A nanobody against a 4-fold beta flower domain-containing protein

The nanobody covered a surface made mostly of loops on the 4-fold beta flower domain-containing protein from Hyphomicrobiales, including the target's C-terminal tail. All structures and outcomes here were predicted by computation, and none was measured.

Target sequence: MEPLYDRQGRVRAWLQEEHGRIISLQGCHLASIEGHSVYDRFGQHIGWWKNGHMRNSRGAVVVWAADAFGLGVIRPPLLPPPAEPTAPHVAATWQTRSTPPAHPARSASWAVEFPF

Starting nanobody: QVQLQESGGGLVQAGGSLRLSCAASGRTSSLSLVGWFRQAPGTEREFVAAIYVSSGSTYYADSVKGRFTISIDKAKNTVYLQMNSLKPEDTAVYYCAAISDDYSGNSYLYWGQGTQVTVSS

Modelled complex:
């Protein structure tokens, strides 16, 4: 899986690229990426995915892959990733998707907190 | 294996407040996402609010943002929905929902029985 980093360069989640899933450090399904949209497990739109990174409703960078671009923030040094979870789960999700809101302007800022 | 019990519903005047509780029991250590849905007669069940158990991050339907607050007491395995500035349009049965994930690859969706909220004008 691809590590996803926070504003301190710590791995806070994993991207299961083949399924478009954001996975916790413990291997639990946190969110799904569908095109440029990020949805929670109840099918509610919670952010945007583009250029290897997620932004929240304020346009701030939430998490990023090492090969991300267009962040608009200073990239921290990367800390060593923890062990990958051994069995990332296929999880039941709510099938209905909320309509994505208008895409906010990109912010040159980090999200304050990890959102999962 | 998880049971959800809602409480705190009732009658309230418009502009009033209520706090709903959703107490989880059973195998609660695997809960990952807890939320509230509501359904008025003749309508589809709609999303209200959710909270990620681990991070405490919250998400709201647009219709309730700024008026409702979801929170969690992890020690009591209880999720709360504080509902302020209530409107007649908030009248519905409110259901607690929870997602439980185990490390064996199984994921489960649980529903509570619902609690009636009635907002009079």
């Amino acid at each position: 899986m691809e590590p996803l980093y926070d504003r301190q360069g710590r791995v806070r989640a994993w991207l299961q690229e083949e399924h478009g899933r954001i996975i916790s450090l413990q291997g639990c399904h946190l969110a799904s990426i569908e095109g440029h949209s990020v949805y929670d497990r109840f099918g509610q739109h919670i952010g945007w995915w583009k250029n290897g990174h997620m932004r929240n409703s304020r346009g701030a960078v939430v998490v990023w892959a090492a090969d991300a671009f267009g962040l608009g923030v200073i990239r921290p040094p990367l800390l060593p990733p923890p062990a990958e979870p051994t069995a990332p789960h296929v999880a039941a999700t709510w099938q209905t998707r909320s309509t994505p809101p208008a895409h906010p302007a990109r912010s040159a800022s980090w999200a304050v907190e990890f959102p999962f | 294996q998880v049971q959800l019990q809602e409480s705190g519903g009732g009658l309230v005047q418009a502009g009033g407040s209520l706090r709903l509780s959703c107490a989880a029991s059973g195998r609660t250590s695997s809960l990952s996402l807890v939320g509230w849905f509501r359904q008025a007669p003749g309508t589809e069940r709609e999303f209200v609010a959710a909270i990620y158990v681990s991070s405490g991050s919250t998400y709201y339907a647009d219709s309730v943002k700024g008026r409702f607050t979801i929170s969690i007491d992890k020690a009591k395995n209880t999720v709360y929905l504080q509902m302020n500035s209530l409107k007649p349009e908030d009248t519905a049965v409110y259901y607690c929902a929870a997602i439980s994930d185990d490390y064996s690859g199984n994921s489960y969706l649980y529903w509570g029985q619902g609690t009636q909220v009635t907002v009079s004008s």

Residues are numbered sequentially along each chain, without an antibody numbering scheme. At the start, nanobody Leu33, Phe37, Ala50, Ala97 and Ile99 surrounded target Phe42. CDR2 lay along the target's tail, while CDR3 reached its Arg41 and the loop around His89. Each step changed the template, meaning the best design so far.

1. Aspartate went in place of Ser57, which hydrogen-bonded to the backbone of target Phe114 and Pro115, and lysine in place of Ala97, which rested against target Phe42. The variant ranked far lower, and no reliable pose emerged. A lysine buried beside an aromatic ring, or a carboxylate facing backbone carbonyls, could each have been costly.

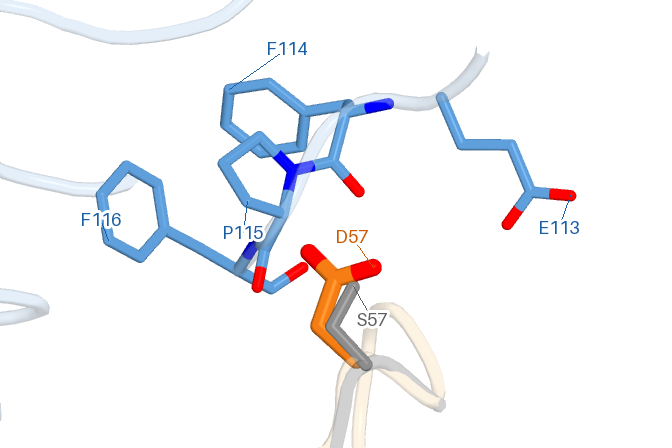
Aspartate in place of Ser57, overlaid on the template pose near target Phe114 and Pro115, with the old side chain gray, the new one orange and the target blue. Only one of the repeated predictions is pictured each time, with dashes for its possible hydrogen bonds; a bond that most other predictions lack is treated as absent in the text.

2. Phenylalanine in place of Tyr52 removed a hydroxyl from a residue that hydrogen-bonded to the target's Leu30 backbone and touched its Asp40 and Phe116. This was predicted to impair binding severely. The new ring lay against Leu30, Pro115 and Phe116, and neighbouring contacts shifted. The lost hydrogen bond probably mattered in this version of CDR2.

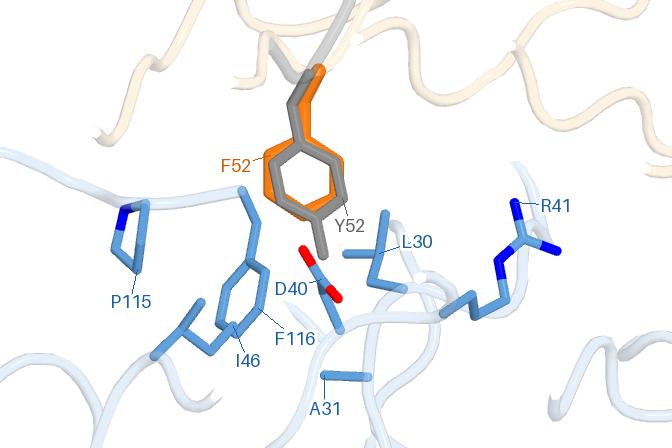
Phenylalanine in place of Tyr52, among target Leu30, Asp40 and Phe116.

3. This step put alanine in place of Val34, glutamate in place of Asp102 and isoleucine in place of Gly105. Val34 grazed target Phe42, and the other two hydrogen-bonded to target His89 through their backbones. The design ranked much lower, with its placement uncertain. Isoleucine may have restricted a backbone that needed glycine's freedom.

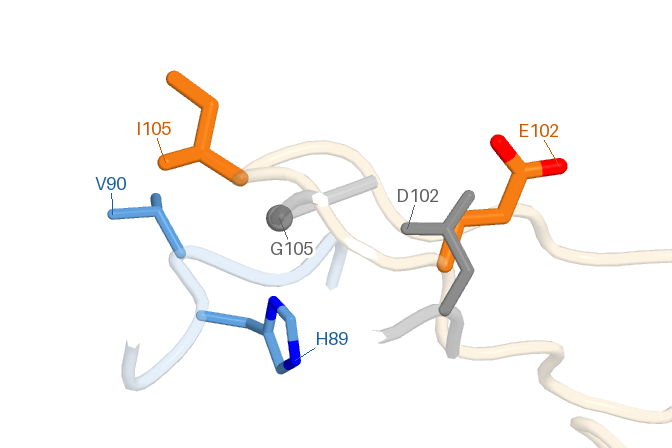
Isoleucine in place of Gly105 and glutamate in place of Asp102, overlaid on the template pose by target His89.

4. Glutamate was tried in place of Ser55, which hydrogen-bonded to the target's Phe116 backbone, with glycine in place of Ser104, which only brushed target His89. Predicted binding suffered greatly, and the pose became unreliable. Phe116 ends the chain, so its terminal carboxylate may have repelled the glutamate.

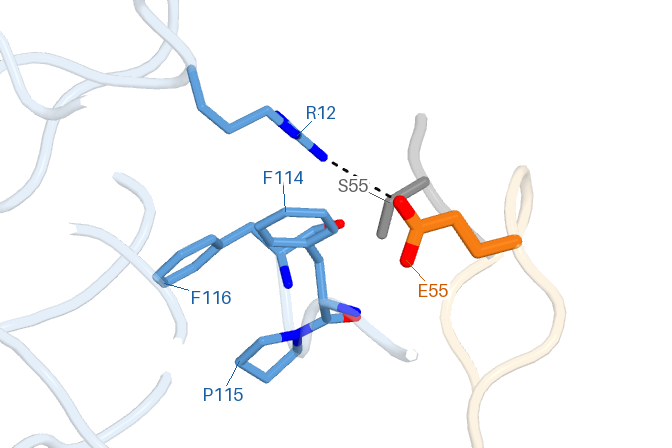
Glutamate in place of Ser55, near target Arg12 and Phe116.

5. Leucine in place of Ile99 came with aspartate in place of Gly105. The isoleucine had leaned on target Arg41 and Phe42, and the glycine had bonded to target His89. The pair ranked far below the template and gave no dependable complex. Either altered branching beside Phe42 or the loss of glycine could have been responsible.

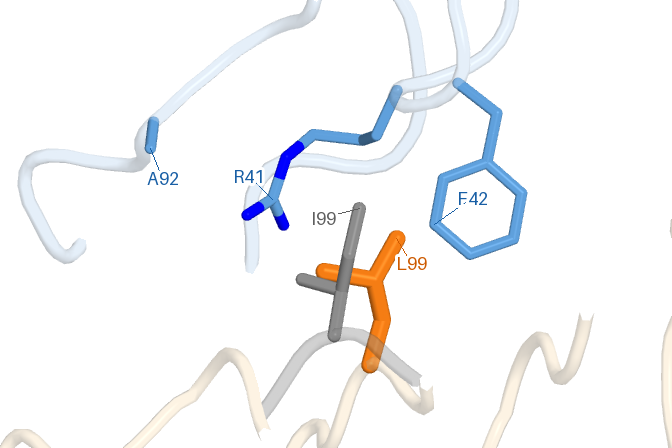
Leucine in place of Ile99, beside target Arg41 and Phe42.

6. Ile99 was changed again, with tryptophan in its place, alongside valine in place of Ser107, which hydrogen-bonded to target Arg41 and the Ala92 backbone. A large impairment of binding was predicted, with no settled pose. The indole was probably too bulky beside Phe42, and valine had no hydroxyl for the serine's bonds.

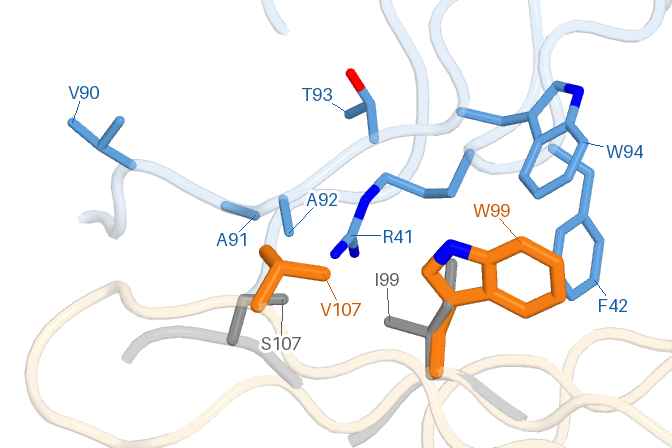
Tryptophan in place of Ile99 and valine in place of Ser107, overlaid on the template pose near target Arg41, Phe42 and Ala92.

7. Tryptophan went in place of Ser32, proline in place of Ser104 and arginine in place of Gly105. The serines lightly touched target Arg41 and His89, respectively, and Gly105 bonded to His89. This variant ranked far lower and could not be placed reliably. Added bulk and a stiffer CDR3 were both plausible causes.

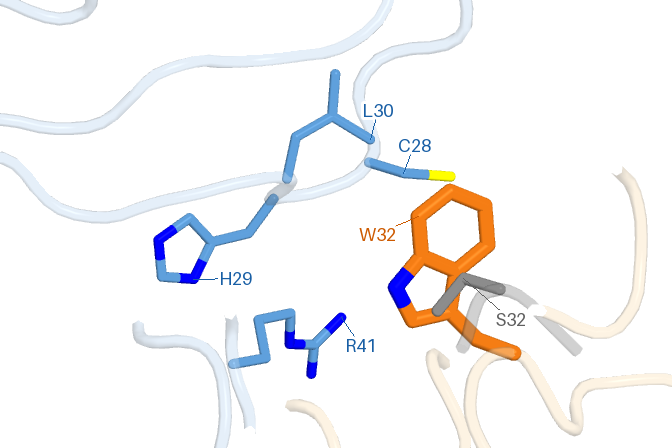
Tryptophan in place of Ser32, near target His29 and Arg41.

8. Leucine in place of Tyr52, the partner of the target's Leu30 backbone, was paired with serine in place of Asp101, which touched target Cys28 and formed a salt bridge with Arg41. The changes were predicted to impair binding sharply, leaving the pose in doubt. Giving up two polar anchors together was the likely cost.

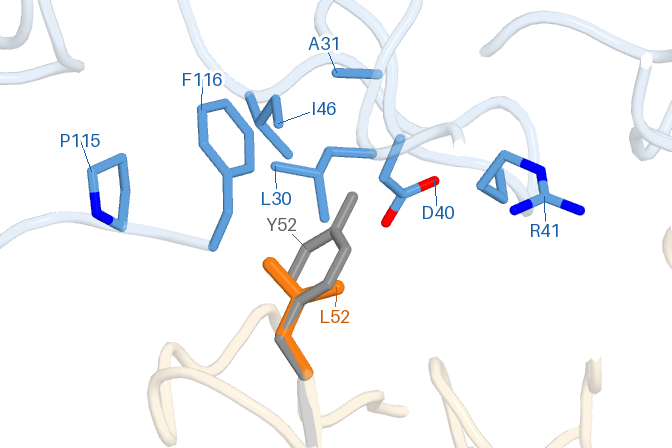
Leucine in place of Tyr52, overlaid on the template pose near target Leu30 and Phe116.

9. Isoleucine went in place of both Ser55 and Asn106, with proline in place of Asp102. Ser55 had bonded to target Phe116 and Asp102 to target His89, which Asn106 just reached. The ranking dropped steeply, and no convincing pose remained. Isoleucine lacks serine's hydroxyl and proline lacks a backbone NH, so both bonds were probably at risk.

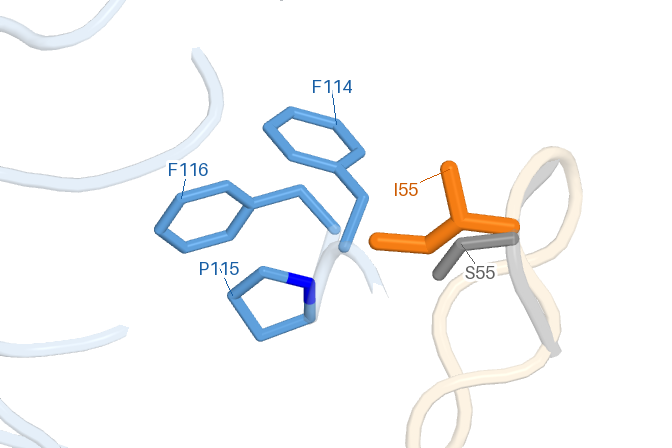
Isoleucine in place of Ser55, overlaid on the template pose by target Pro115 and Phe116.

10. Arginine in place of Ser57 and proline in place of Ser107 altered the serines that held the target's tail and its Arg41, respectively. The design ranked much lower, without a trustworthy pose. Proline may have distorted CDR3, though the arginine's share was unknown.

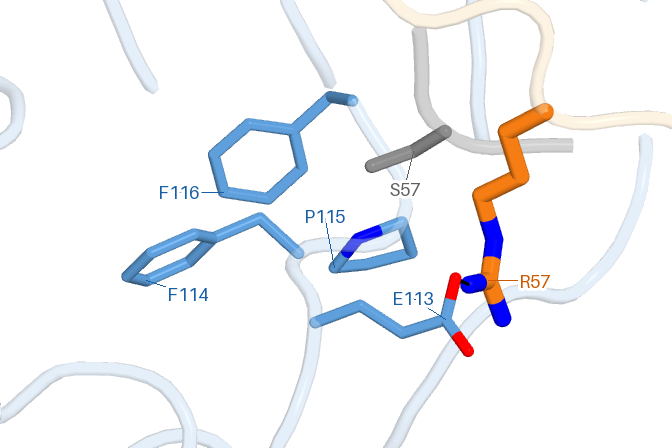
Arginine in place of Ser57, near target Glu113 and Pro115.

11. This step used glycine in place of Ser55, valine in place of Ser57 and asparagine in place of Asp102. The serines had bonded to the backbone of the target's tail, and Asp102 to its His89. Binding was predicted to be far weaker, with no well-defined complex. CDR2 lost two hydroxyls, perhaps gaining too little packing in return.

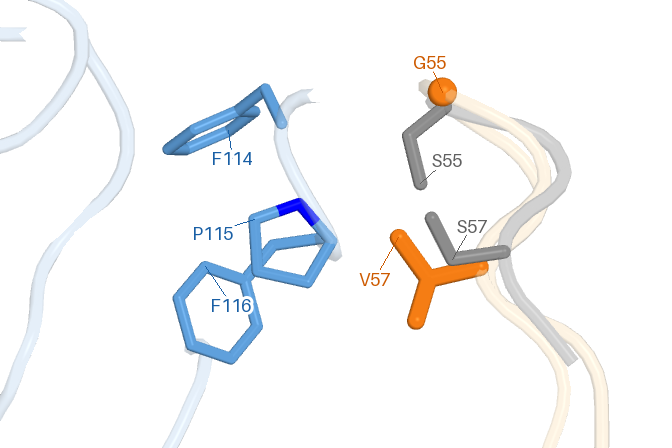
Valine in place of Ser57 and glycine in place of Ser55, overlaid on the template pose along target Phe114 to Phe116.

12. Alanine went in place of Gly35, at the fringe of target Phe42, and lysine in place of Ser107, beside target Arg41. The variant ranked far lower, and its pose was uncertain. Lysine would have brought bulk and like charge close to Arg41.

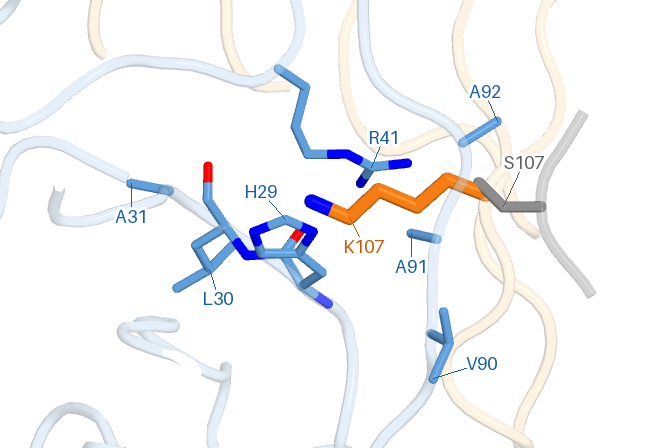
Lysine in place of Ser107, overlaid on the template pose near target Arg41 and Ala91.

13. Glutamine in place of Leu33 accompanied tryptophan in place of Tyr59. The leucine had touched target Arg41 and Phe42, while the tyrosine lay on target Ile46 and bonded to the Pro115 backbone. The pair was predicted to improve binding and became the template. Gln33 stayed on Phe42 and hydrogen-bonded to target Asp40, while Trp59 kept only the Ile46 contact. The new bond or the larger ring may have helped.

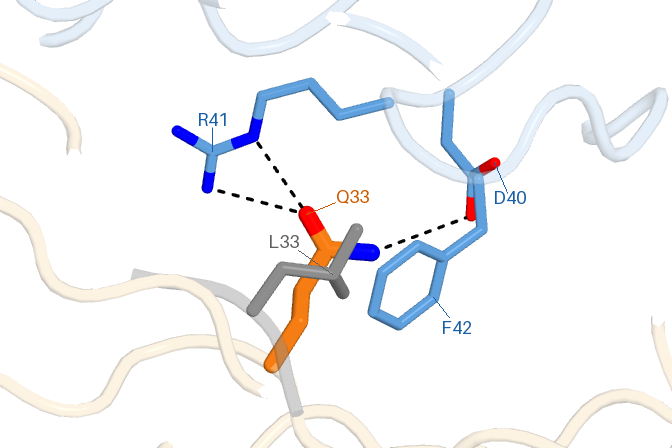
Glutamine in place of Leu33, beside target Asp40, Arg41 and Phe42.

14. Phenylalanine went in place of Ser57, arginine in place of Trp59 and glycine in place of Ser107. The old residues had touched target Pro115, Ile46, and Arg41 with Ala91, respectively. This design ranked higher, and all three changes were carried forward. Phe57 spread across target Glu113, Pro115 and Phe116. Arg59 kept Ile46, formed a salt bridge with Asp40 and bonded to the Pro115 backbone, while Gln33 lost its Asp40 bond. Gly107 paired backbone to backbone with target Val90. Broader packing, charge pairing and a closer CDR3 could all have contributed.

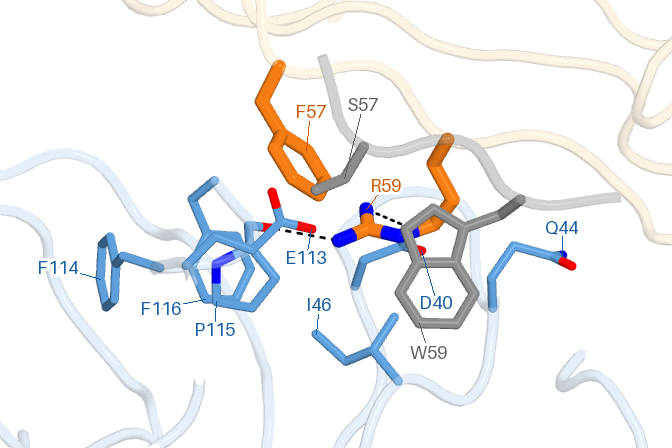
Arginine in place of Trp59 and phenylalanine in place of Ser57, near target Asp40, Ile46 and Pro115.

15. Methionine in place of Gly35, at the edge of target Phe42, was combined with lysine in place of Gly107, the partner of target Val90. They were predicted to impair binding greatly, and no reliable pose was found. As in step 12, one or both sites seemed short of room.

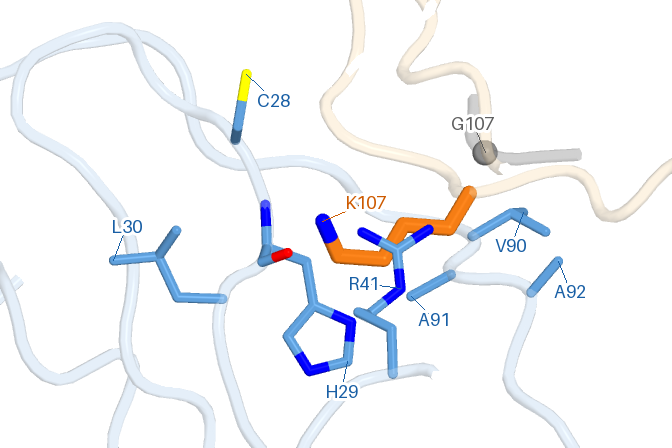
Lysine in place of Gly107, overlaid on the template pose near target Arg41 and Val90.

16. Threonine was tried in place of Ser55, which bonded to the target's Phe116 backbone, and valine in place of Leu109, which rested on target Trp94. The variant fell far below the template. Thr55 only skimmed Phe116, Val109 just reached target Gln95, and nanobody Arg45 also lost Trp94. These conservative changes apparently loosened two separate holds.

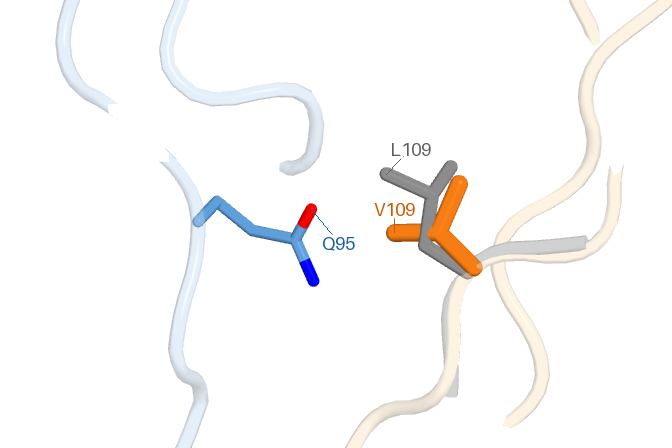
Valine in place of Leu109 near target Gln95, with the old binder overlaid on the new pose.

17. Asparagine went in place of Tyr52, glutamine in place of Arg59 and aspartate in place of Ser104. Tyr52 by then touched only target Phe116, Arg59 held target Asp40, Ile46 and Pro115, and Ser104 had no consistent partner. The ranking was essentially unchanged, and the template was kept. Asn52 grazed Phe116, Gln59 moved to target Gln44, and Asp104 brushed target Gly27. New hydrogen bonds from nanobody Ser32 to Arg41 and Asn106 to His89 may have offset the lost salt bridge.

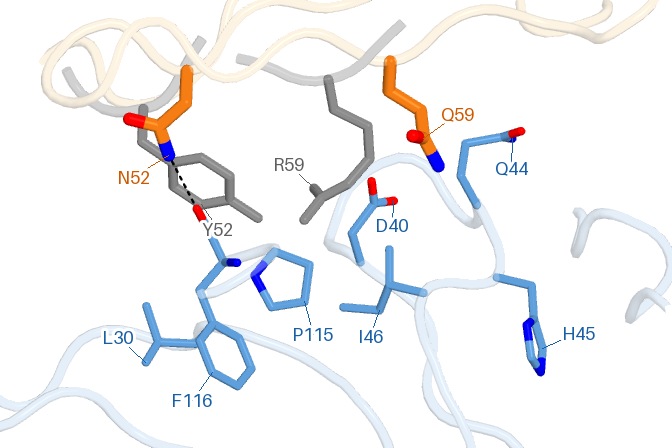
Glutamine in place of Arg59 and asparagine in place of Tyr52, near target Asp40, Gln44 and Phe116.

18. Aspartate in place of Ser104, which lacked a lasting target contact, was then tested alone. It ranked lower. Asp104 made only slight contact with target His89, and the contacts did not explain the decline.

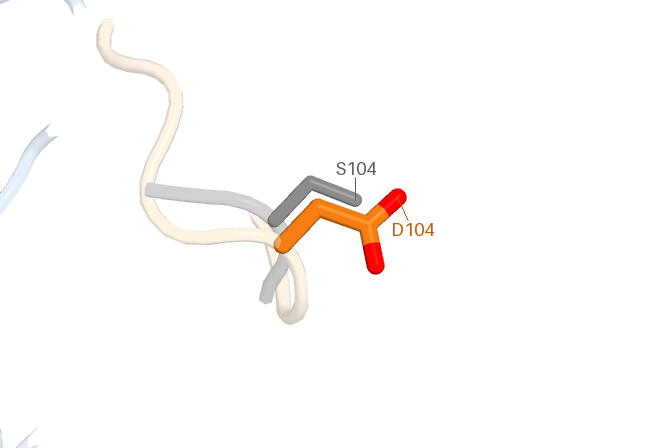
Aspartate in place of Ser104, with no target residue close enough to be drawn.

19. Leucine in place of Gln33, which lay against target Arg41 and Phe42, restored the starting residue. It was predicted to improve binding and was kept. Leu33 packed against Phe42, and nanobody Asp101 regained target Cys28. With glutamine no longer bonding to Asp40, a nonpolar side chain probably suited this site better.

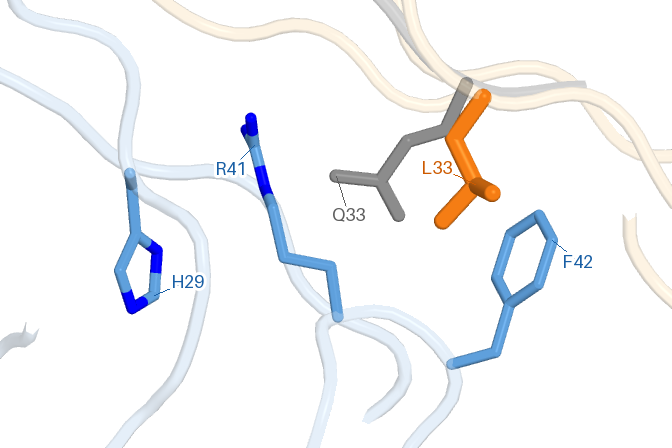
Leucine in place of Gln33, near target His29, Arg41 and Phe42.

The design from step 19 was the best overall and ranked far above the start, with a confidently modelled interface. It differed from the start only by Phe57, Arg59 and Gly107.

Final nanobody: QVQLQESGGGLVQAGGSLRLSCAASGRTSSLSLVGWFRQAPGTEREFVAAIYVSSGFTRYADSVKGRFTISIDKAKNTVYLQMNSLKPEDTAVYYCAAISDDYSGNGYLYWGQGTQVTVSS

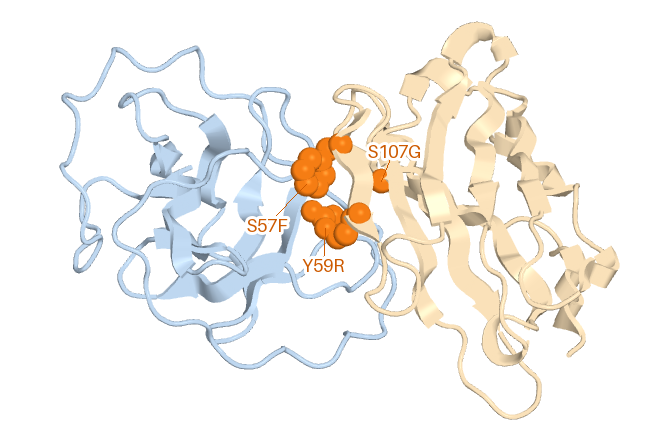
The final complex, with the target pale blue, the nanobody pale orange and side chains that differ from the start as orange spheres.

The predictions favored a nonpolar pocket around target Phe42, lined by nanobody Leu33, Phe37, Phe47, Ala50, Ala97 and Ile99, and packing on target Trp94 from Phe37, Arg45, Leu109 and Trp111. Along the target's tail, they favored aromatic rings at nanobody positions 52 and 57 and a small hydroxyl at 55. Opposite charges met target Arg41 and Asp40 through Asp101 and Arg59, although Arg59 and Tyr52 could be replaced in one combination without a net loss. Glycines at 105 and 107 let CDR3 pair with the backbone of target His89 and Val90.

The predictions argued against aspartate alone at 104, and against removing the Tyr52 hydroxyl in the starting design. They also disfavored bulk or charge in the Phe42 pocket, large residues at 105 or 107, proline in CDR3, replacing Ser55 and shortening Leu109, though these changes were only tested in combination.